Designing a nanobody against a Georgenia glutaredoxin

The target is a glutaredoxin from Georgenia, or possibly one domain of that protein.

Target sequence: MSTSPARVTVVTAPGCPFYAGVVNTLDKLAERHDLTVIEVLAQTPEGMVLVDEFRPAMMPLVLVDGVYFSEGVLPAERLEQRLAETRSA

The binder is a nanobody (VHH) of 115 residues, with binding loops CDR1, CDR2 and CDR3.

Starting sequence: QVQLQESGGGLVQAGGSLRLSCAVSGISVYDAYMYWYRQAPGKQRELVAIILDSGTKIYADSAKGRFTISRDNTKNTVYLQMDNLKPEDTAVYYCNAKISLRDYWGQGTQVTVSS

The predicted pose of the binder on its target:
């Protein structure tokens, strides 16, 4: 069975205190999982659409394959489990 | 390697229509944010339209109601249908893909709208 990379979208704003931790977590997961990352600033047209749709209370907003996953601190172990489940399908 | 190649530009009279194509290789258009930009001589490059990986479409005010962005997964191609063209739409139109923390650009296609 062929699989495609998981698509991870990170919506953030300048100076977000959780951003560095999110990027670091995604970098580590990319060593073990096939994933692609799209970073979006909340003030861009595409960022405003995503913020309006998902209405996060905190940044960064993280989507996996277009579906809400988390906001603020990225729960690395939960994300890794999600990546393993979707990739095996 | 990722490559984007625009086509479909040309000379058209005001009120006319054109369809631009952006053929993409190296990535799937479903996995990226796909953009159309344009740049007239002496002006800044400006956004025209976006289609997100989800299929959500976003238009600049100048394009709303006249332009439609779309994609065809079997041909891995993004389109810009431009209707009711005006001389101020004259520009080089660029296709752009955002994925994997990078931006990929085509070389552009000239659209010239005569009055």
């Amino acid at each position: 069975m062929s699989t495609s990379p998981a698509r991870v979208t990170v919506v953030t704003a300048p100076g977000c205190p959780f951003y560095a931790g999110v990027v670091n977590t995604l970098d580590k997961l990319a060593e073990r999982h096939d994933l692609t990352v799209i970073e979006v600033l909340a003030q861009t047209p595409e960022g405003m659409v995503l913020v309006d749709e998902f209405r996060p209370a905190m940044m960064p907003l993280v989507l996996v394959d277009g579906v809400y996953f988390s906001e603020g601190v990225l729960p690395a172990e939960r994300l890794e489990q999600r990546l393993a489940e979707t990739r095996s399908a | 390697q990722v490559q984007l190649q625009e086509s479909g530009g040309g000379l058209v009279q005001a009120g006319g229509s054109l369809r631009l194509s952006c053929a993409v290789s190296g990535i799937s258009v479903y996995d990226a944010y796909m953009y159309w930009y344009r740049q007239a001589p002496g002006k800044q490059r400006e956004l025209v339209a976006i289609i997100l990986d989800s299929g959500t479409k976003i238009y600049a005010d100048s394009a709303k109601g006249r332009f439609t962005i779309s994609r065809d997964n079997t041909k891995n191609t993004v389109y810009l249908q431009m209707d009711n063209l005006k001389p101020e739409d004259t520009a080089v139109y660029y296709c752009n893909a955002k994925i994997s923390l990078r931006d990929y650009w085509g070389q552009g296609t000239q659209v010239t709208v005569s009055s």

Both chains are numbered sequentially, without an antibody numbering scheme. The site on the target includes strand residues Arg7, Thr9 and Leu35 to Val40, helix residues Pro45, Glu46, Val49 and Leu50, and loop residues Pro5 and Gly66.

Every structure and every effect on binding here comes from a computer prediction, not a measurement. All mutations are in the nanobody. Each mutant is built on and compared with the baseline, the best design so far, and its mutations carry forward only if it outranks that design.

1. Problem: What happens with Tyr33→Phe in CDR1 and Ser54→Thr in CDR2? Solution: The mutant is a better predicted binder and becomes the baseline. Phe33 lies against the target's Ile38, Val40 and Glu46, just as tyrosine does. Thr54 grazes target Arg7 and Gly66, whereas serine has no lasting contact. A ring without a hydroxyl may suit the nonpolar Ile38 and Val40, and threonine's methyl may help fill the edge, but either mutation could account for the gain.

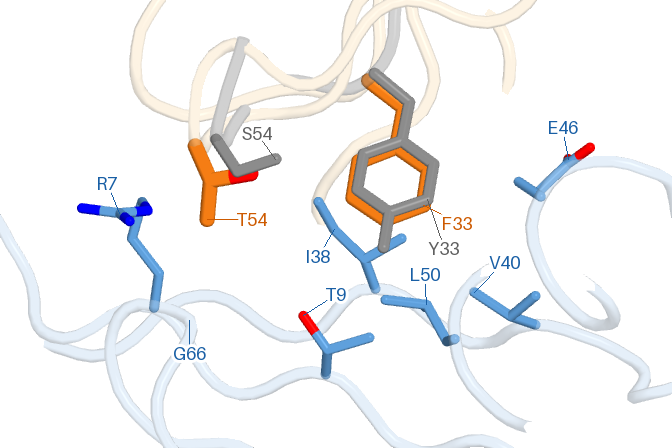
Tyr33→Phe and Ser54→Thr with target Arg7, Ile38, Val40, Glu46 and Gly66, showing old side chains in gray, new ones in orange and target residues in blue. Dashes in these pictures mark polar contacts in a single prediction; the text follows the consensus of the predictions, so the two can differ.

2. Problem: How does Phe33→Tyr in CDR1 fare with Thr54→Asp in CDR2? Solution: The pair is expected to reduce affinity greatly. Tyr33 keeps the ring's contacts with target Ile38, Val40 and Glu46, while Asp54 loses the light touch on target Arg7 and Gly66. Bringing a hydroxyl and a charge near the interface may cost hydration without enough in return.

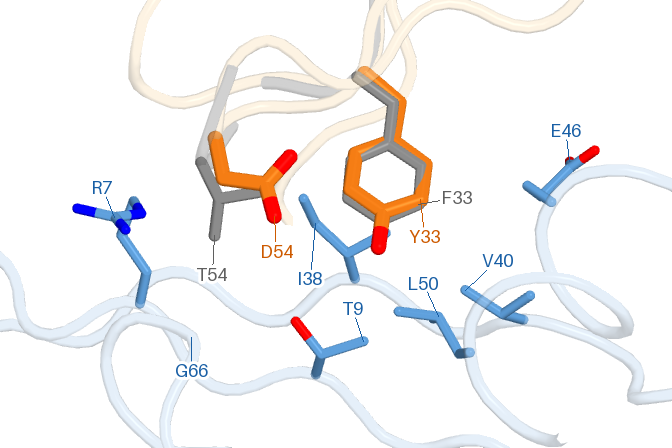
Phe33→Tyr and Thr54→Asp with target Arg7, Ile38, Val40, Glu46 and Gly66.

3. Problem: What follows from Asp31→Asn in CDR1 and Ser100→Asn in CDR3? Solution: This is a poorer predicted binder. Asn31 stays against target Arg7 and adds Pro5, but lacks a negative charge to complement the arginine. Asn100 keeps serine's backbone hydrogen bond to target Val37, also bonds to that backbone through its side chain, and meets Thr36. Elsewhere, binder Phe33 gains target Leu50 and binder Asp53 gains Ile38. However, binder Lys98 leaves Ile38 and binder Leu101 loses its backbone bond to Val37, which may outweigh the additions.

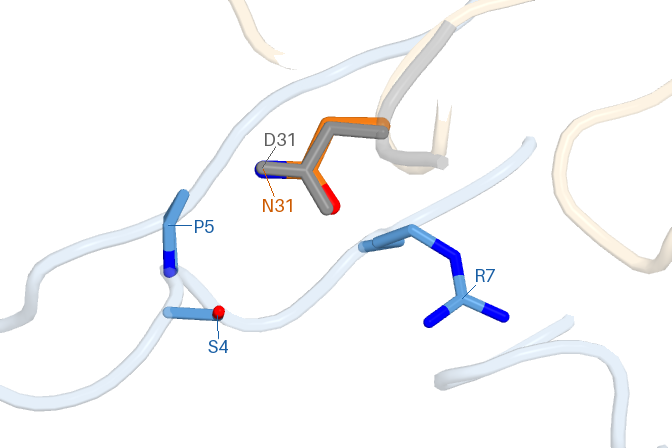
Asp31→Asn with target Ser4, Pro5 and Arg7.

4. Problem: What is the effect of Ile50→Met in CDR2 and Leu101→Met in CDR3? Solution: Predicted binding is far poorer, and the model cannot place the nanobody reliably. In the baseline, Ile50 rests against target Glu46, while Leu101 contacts target Glu39 and bonds backbone to backbone with Val37. Flexible methionine may fit one or both sites less well than a branched side chain.

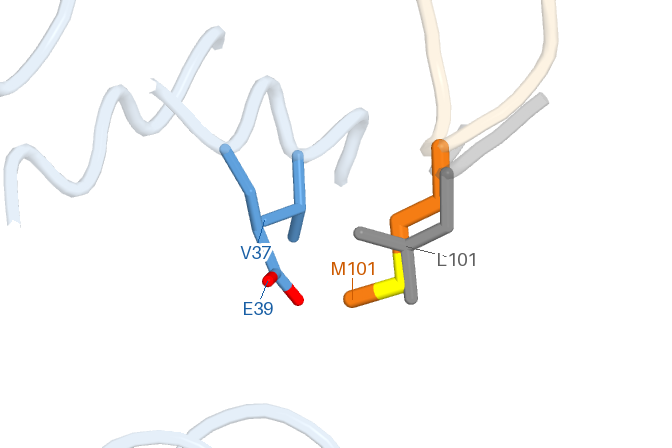
Leu101→Met with target Val37 and Glu39.

5. Problem: How does the nanobody respond to Ser100→Thr and Leu101→Ile, both in CDR3? Solution: A large reduction in affinity is expected. Thr100 preserves the backbone bond to target Val37, but Ile101 loses its own and only brushes Glu39. Binder Lys98 gives up target Ile38 and gains a hydrogen bond to the Glu39 backbone. Both new side chains branch close to the main chain, which may alter how the loop lies along the target strand.

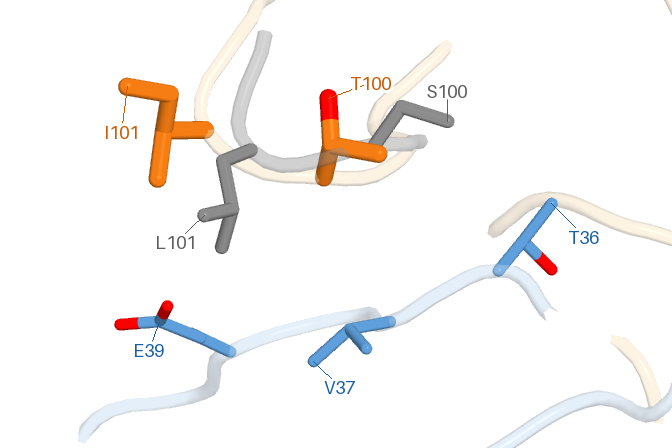
Ser100→Thr and Leu101→Ile with target Thr36, Val37 and Glu39.

6. Problem: What do Phe33→Gly in CDR1 and Ile99→Val in CDR3 do? Solution: They give a much poorer predicted binder, with no dependable binding arrangement. Glycine removes the whole side chain that covers target Ile38, Val40 and Glu46, and valine shortens the one beside target Thr36. The missing ring is the likelier cause, though it is not tested alone.

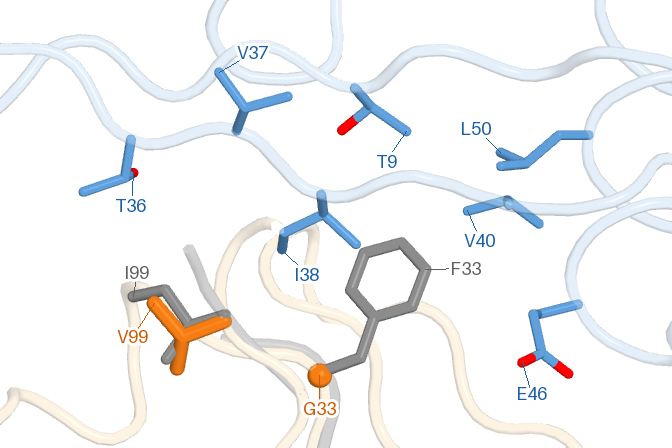
Phe33→Gly and Ile99→Val, superimposed on the baseline's pose, with target Thr36, Ile38, Val40 and Glu46.

7. Problem: How does Phe33→Gln in CDR1 combine with Thr54→Leu in CDR2? Solution: Affinity is expected to fall sharply, and the complex becomes uncertain. A flexible polar amide is probably a weak substitute for the ring over target Ile38 and Val40. Leucine also adds bulk where threonine just reaches target Arg7 and Gly66.

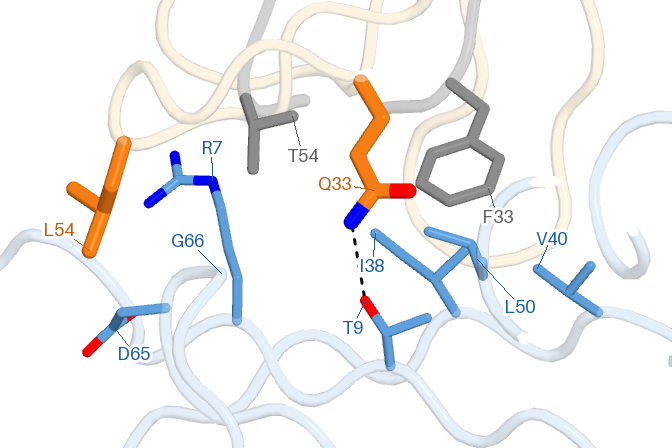
Phe33→Gln and Thr54→Leu with target Arg7, Ile38, Val40 and Gly66.

8. Problem: What comes of Asp31→Gln and Phe33→Ile, both in CDR1? Solution: The result is a poorer predicted binder. Gln31 retains target Arg7 and adds hydrogen bonds to Thr36 and the Pro5 backbone. Ile33 holds Ile38 but misses Val40 and Glu46, suggesting that a nonpolar side chain here also needs breadth. Binder Asp53 gains target Ile38, but binder Lys98 loses it, framework Leu47 leaves target Pro45, and Leu101 drops its backbone bond to target Val37.

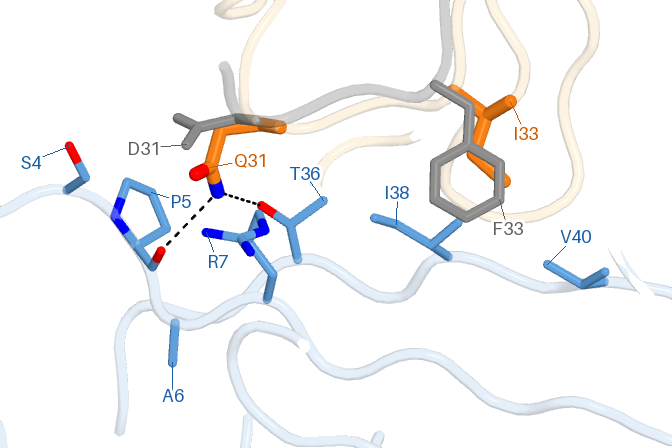
Asp31→Gln and Phe33→Ile with target Pro5, Arg7, Thr36, Ile38 and Val40.

9. Problem: What changes with Tyr30→Phe and Tyr35→His in CDR1? Solution: Together they are expected to reduce affinity substantially. Position 30 skims target Arg7 with either ring. His35 still hydrogen-bonds to target Glu46 but lacks tyrosine's close packing against it. The hydrogen bond alone may therefore be insufficient, although Phe30 could share the cost.

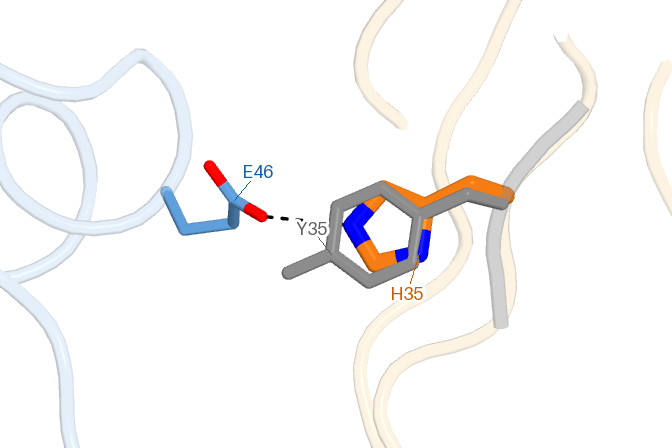
Tyr35→His with target Glu46.

10. Problem: How do Asp31→Pro in CDR1 and Ser100→Leu in CDR3 affect the design? Solution: It becomes a far poorer predicted binder, without a trustworthy placement. Proline removes the acid beside target Arg7 and restricts the loop's backbone. Leucine puts nonpolar bulk where serine's backbone pairs with target Val37. Either could disturb the fit.

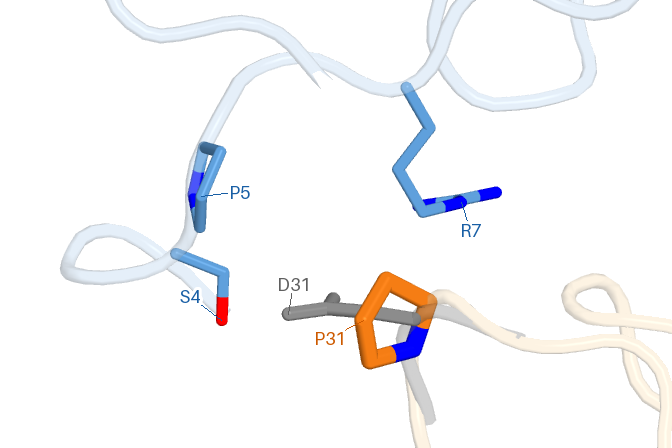
Asp31→Pro with target Ser4, Pro5 and Arg7.

11. Problem: What is the outcome of Tyr30→Trp and Asp31→Glu in CDR1? Solution: These mutations are expected to reduce affinity. The larger Trp30 still makes only glancing contact with target Arg7. Glu31 keeps the negative charge but trades Arg7 for Pro5, so side-chain length may matter as well as charge.

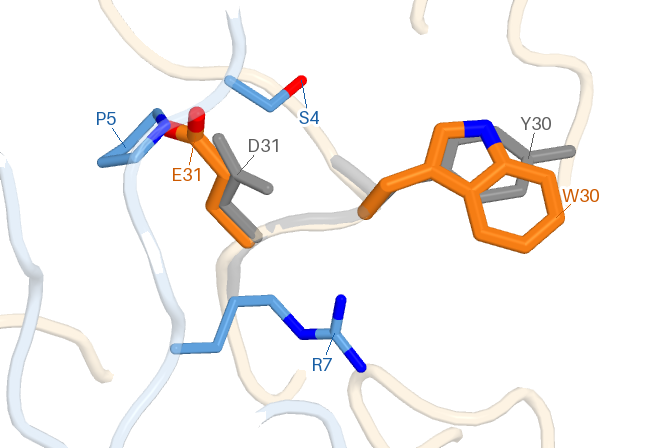
Tyr30→Trp and Asp31→Glu with target Ser4, Pro5 and Arg7.

12. Problem: How does Asp31→Glu behave alongside Phe33→Met in CDR1? Solution: This mutant is a much poorer predicted binder, and its position on the target is unresolved. It alters both the aspartate at target Arg7 and the ring over Ile38, Val40 and Glu46. Glu31 accompanies a smaller loss in mutant 11, which suggests, without isolating the effect, that methionine replaces the flat ring badly.

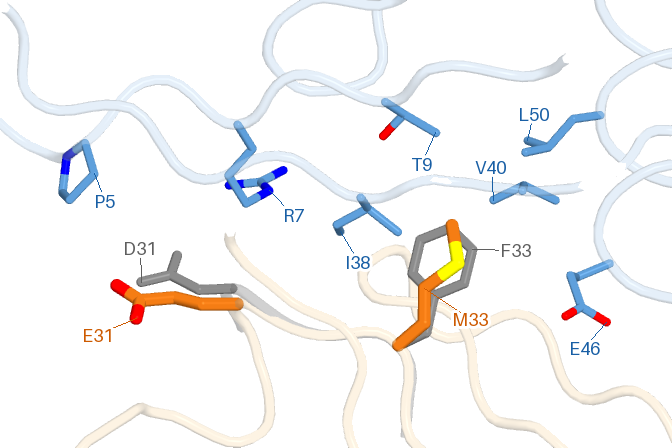
Asp31→Glu and Phe33→Met with target Pro5, Arg7, Ile38, Val40 and Glu46.

13. Problem: What results from Phe33→Tyr in CDR1 with Thr54→Glu in CDR2? Solution: Expected affinity drops a long way. Tyr33 again preserves the contacts with target Ile38, Val40 and Glu46, while Glu54 loses the slight contact with Arg7 and Gly66. Neither acid tried at position 54 finds a steady partner, but both come with Tyr33, so their own cost is uncertain.

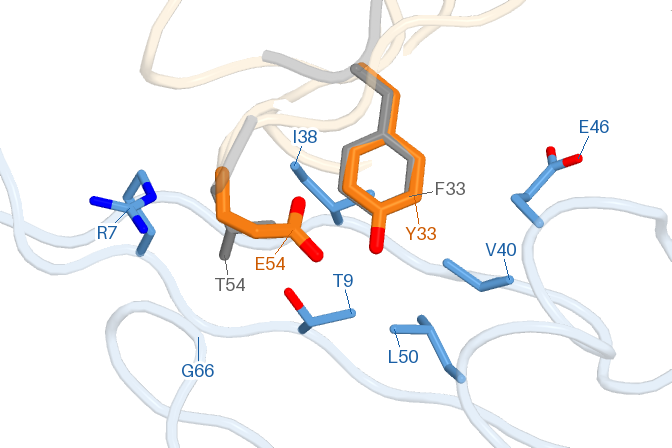
Phe33→Tyr and Thr54→Glu with target Arg7, Ile38, Val40, Glu46 and Gly66.

14. Problem: What happens with Tyr35→Phe in CDR1 and Leu52→Asn in CDR2? Solution: The mutant is a far poorer predicted binder, and no convincing complex emerges. Phenylalanine lacks the hydroxyl that hydrogen-bonds to target Glu46, possibly leaving that acid less well satisfied. Asparagine also puts a polar group where leucine lightly meets target Glu46 and Leu50.

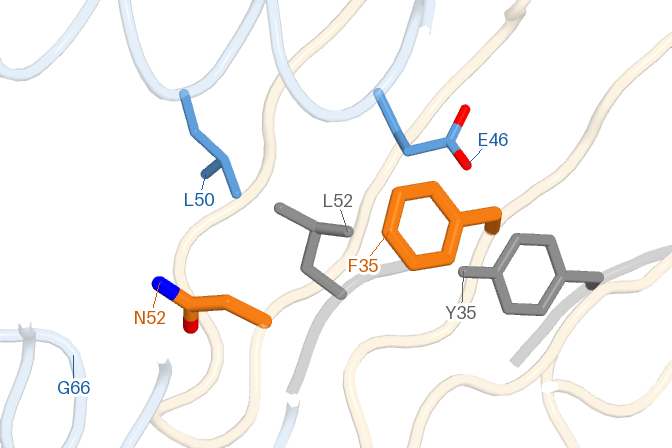
Tyr35→Phe and Leu52→Asn with target Glu46, Leu50 and Gly66.

15. Problem: What is the effect of Ile99→His and Ser100→Asn in CDR3? Solution: The pair is expected to enhance affinity, and this mutant becomes the baseline. His99 takes over isoleucine's contact with target Thr36. Asn100 keeps the backbone pairing with target Val37, adds a side-chain hydrogen bond to that backbone, and rests against Thr36. An amide plausibly suits this exposed strand edge. Asn100 makes the same contacts in mutant 3, but here binder Lys98 and Leu101 keep theirs too. The difference could come from having His99, retaining Asp31, or both.

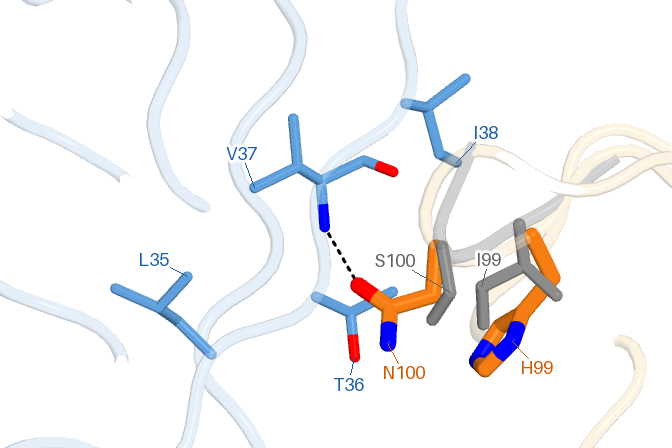
Ile99→His and Ser100→Asn with target Leu35, Thr36, Val37 and Ile38.

16. Problem: How do Thr54→Leu in CDR2 and Leu101→Ile in CDR3 fare? Solution: They make a much poorer predicted binder. Leu54 sits more firmly against target Gly66 but leaves Arg7. Ile101 keeps its contact and backbone bond with target Val37 but loses Glu39, a contact also weakened in mutant 5. Binder Asp31 even gains a salt bridge to target Arg7, so the contacts do not readily explain so large a loss.

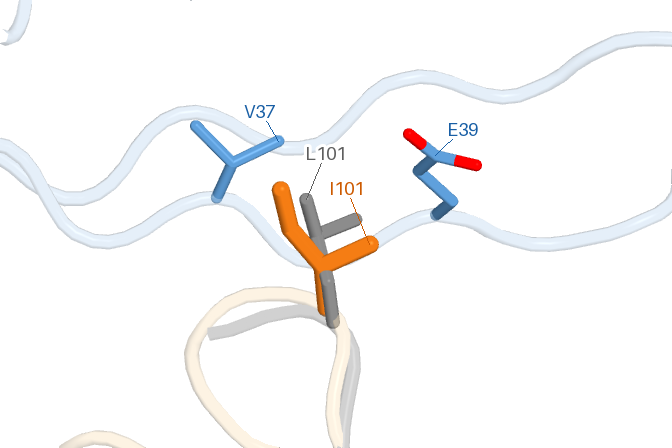
Leu101→Ile with target Val37 and Glu39.

17. Problem: What follows from Tyr35→Met in CDR1 and Lys98→Ser in CDR3? Solution: Affinity is expected to decline steeply, and the model finds no reliable way to seat the nanobody. Target Glu46 is deprived of both the tyrosine's hydrogen bond and the lysine's salt bridge. Serine is also probably too short to replace lysine against target Ile38.

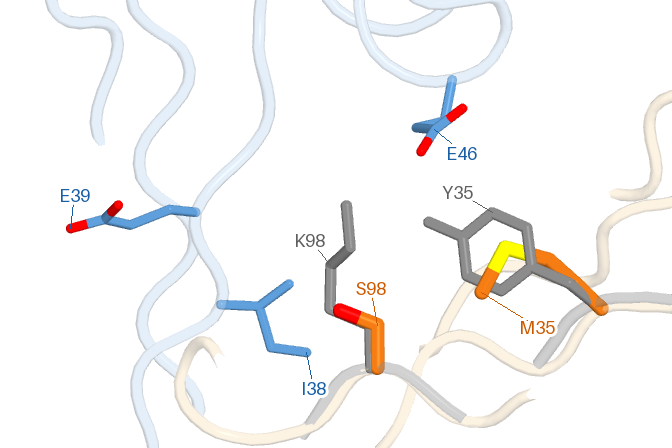
Tyr35→Met and Lys98→Ser, superimposed on the baseline's pose, with target Ile38, Glu39 and Glu46.

The best design overall is mutant 15, carrying Tyr33→Phe, Ser54→Thr, Ile99→His and Ser100→Asn. It is a far better predicted binder than the starting nanobody, and its interface is modelled with confidence.

Final sequence: QVQLQESGGGLVQAGGSLRLSCAVSGISVYDAFMYWYRQAPGKQRELVAIILDTGTKIYADSAKGRFTISRDNTKNTVYLQMDNLKPEDTAVYYCNAKHNLRDYWGQGTQVTVSS

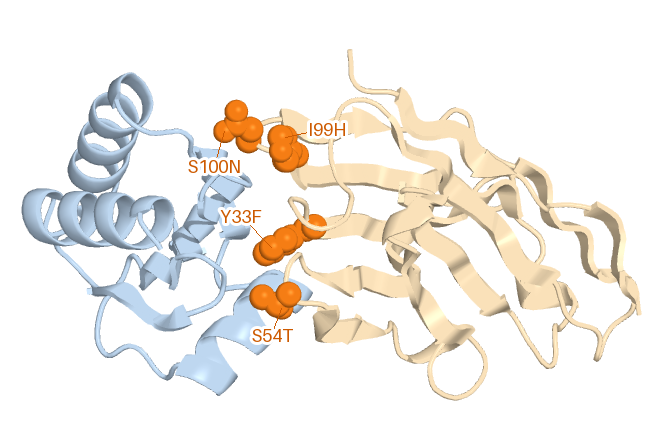
The whole final complex, with the target in pale blue, the nanobody in pale orange and side chains that differ from the start as orange spheres.

What does this target want from a binder? The predictions favor a broad, nonpolar ring, Phe33, over target Ile38 and Val40. At target Glu46 they favor a hydrogen-bonding ring, Tyr35, and a long, positive side chain, Lys98. Nonpolar Leu47, Ile50 and Ile58 cover the target helix around Pro45, Glu46 and Val49. Target Arg7 is met by short acids, Asp31 and the salt-bridging Asp53, with small, neutral Thr54 nearby. In CDR3, they favor His99 beside target Thr36, the Asn100 amide at the Val37 backbone, and Leu101 pairing with that backbone while reaching Glu39.

The predictions disfavor giving up Phe33, removing the partners of target Glu46, replacing Asp31, putting an acid or leucine at position 54, and substituting isoleucine or methionine for Leu101. Because every mutant carries a pair of mutations, each single-position preference remains an inference.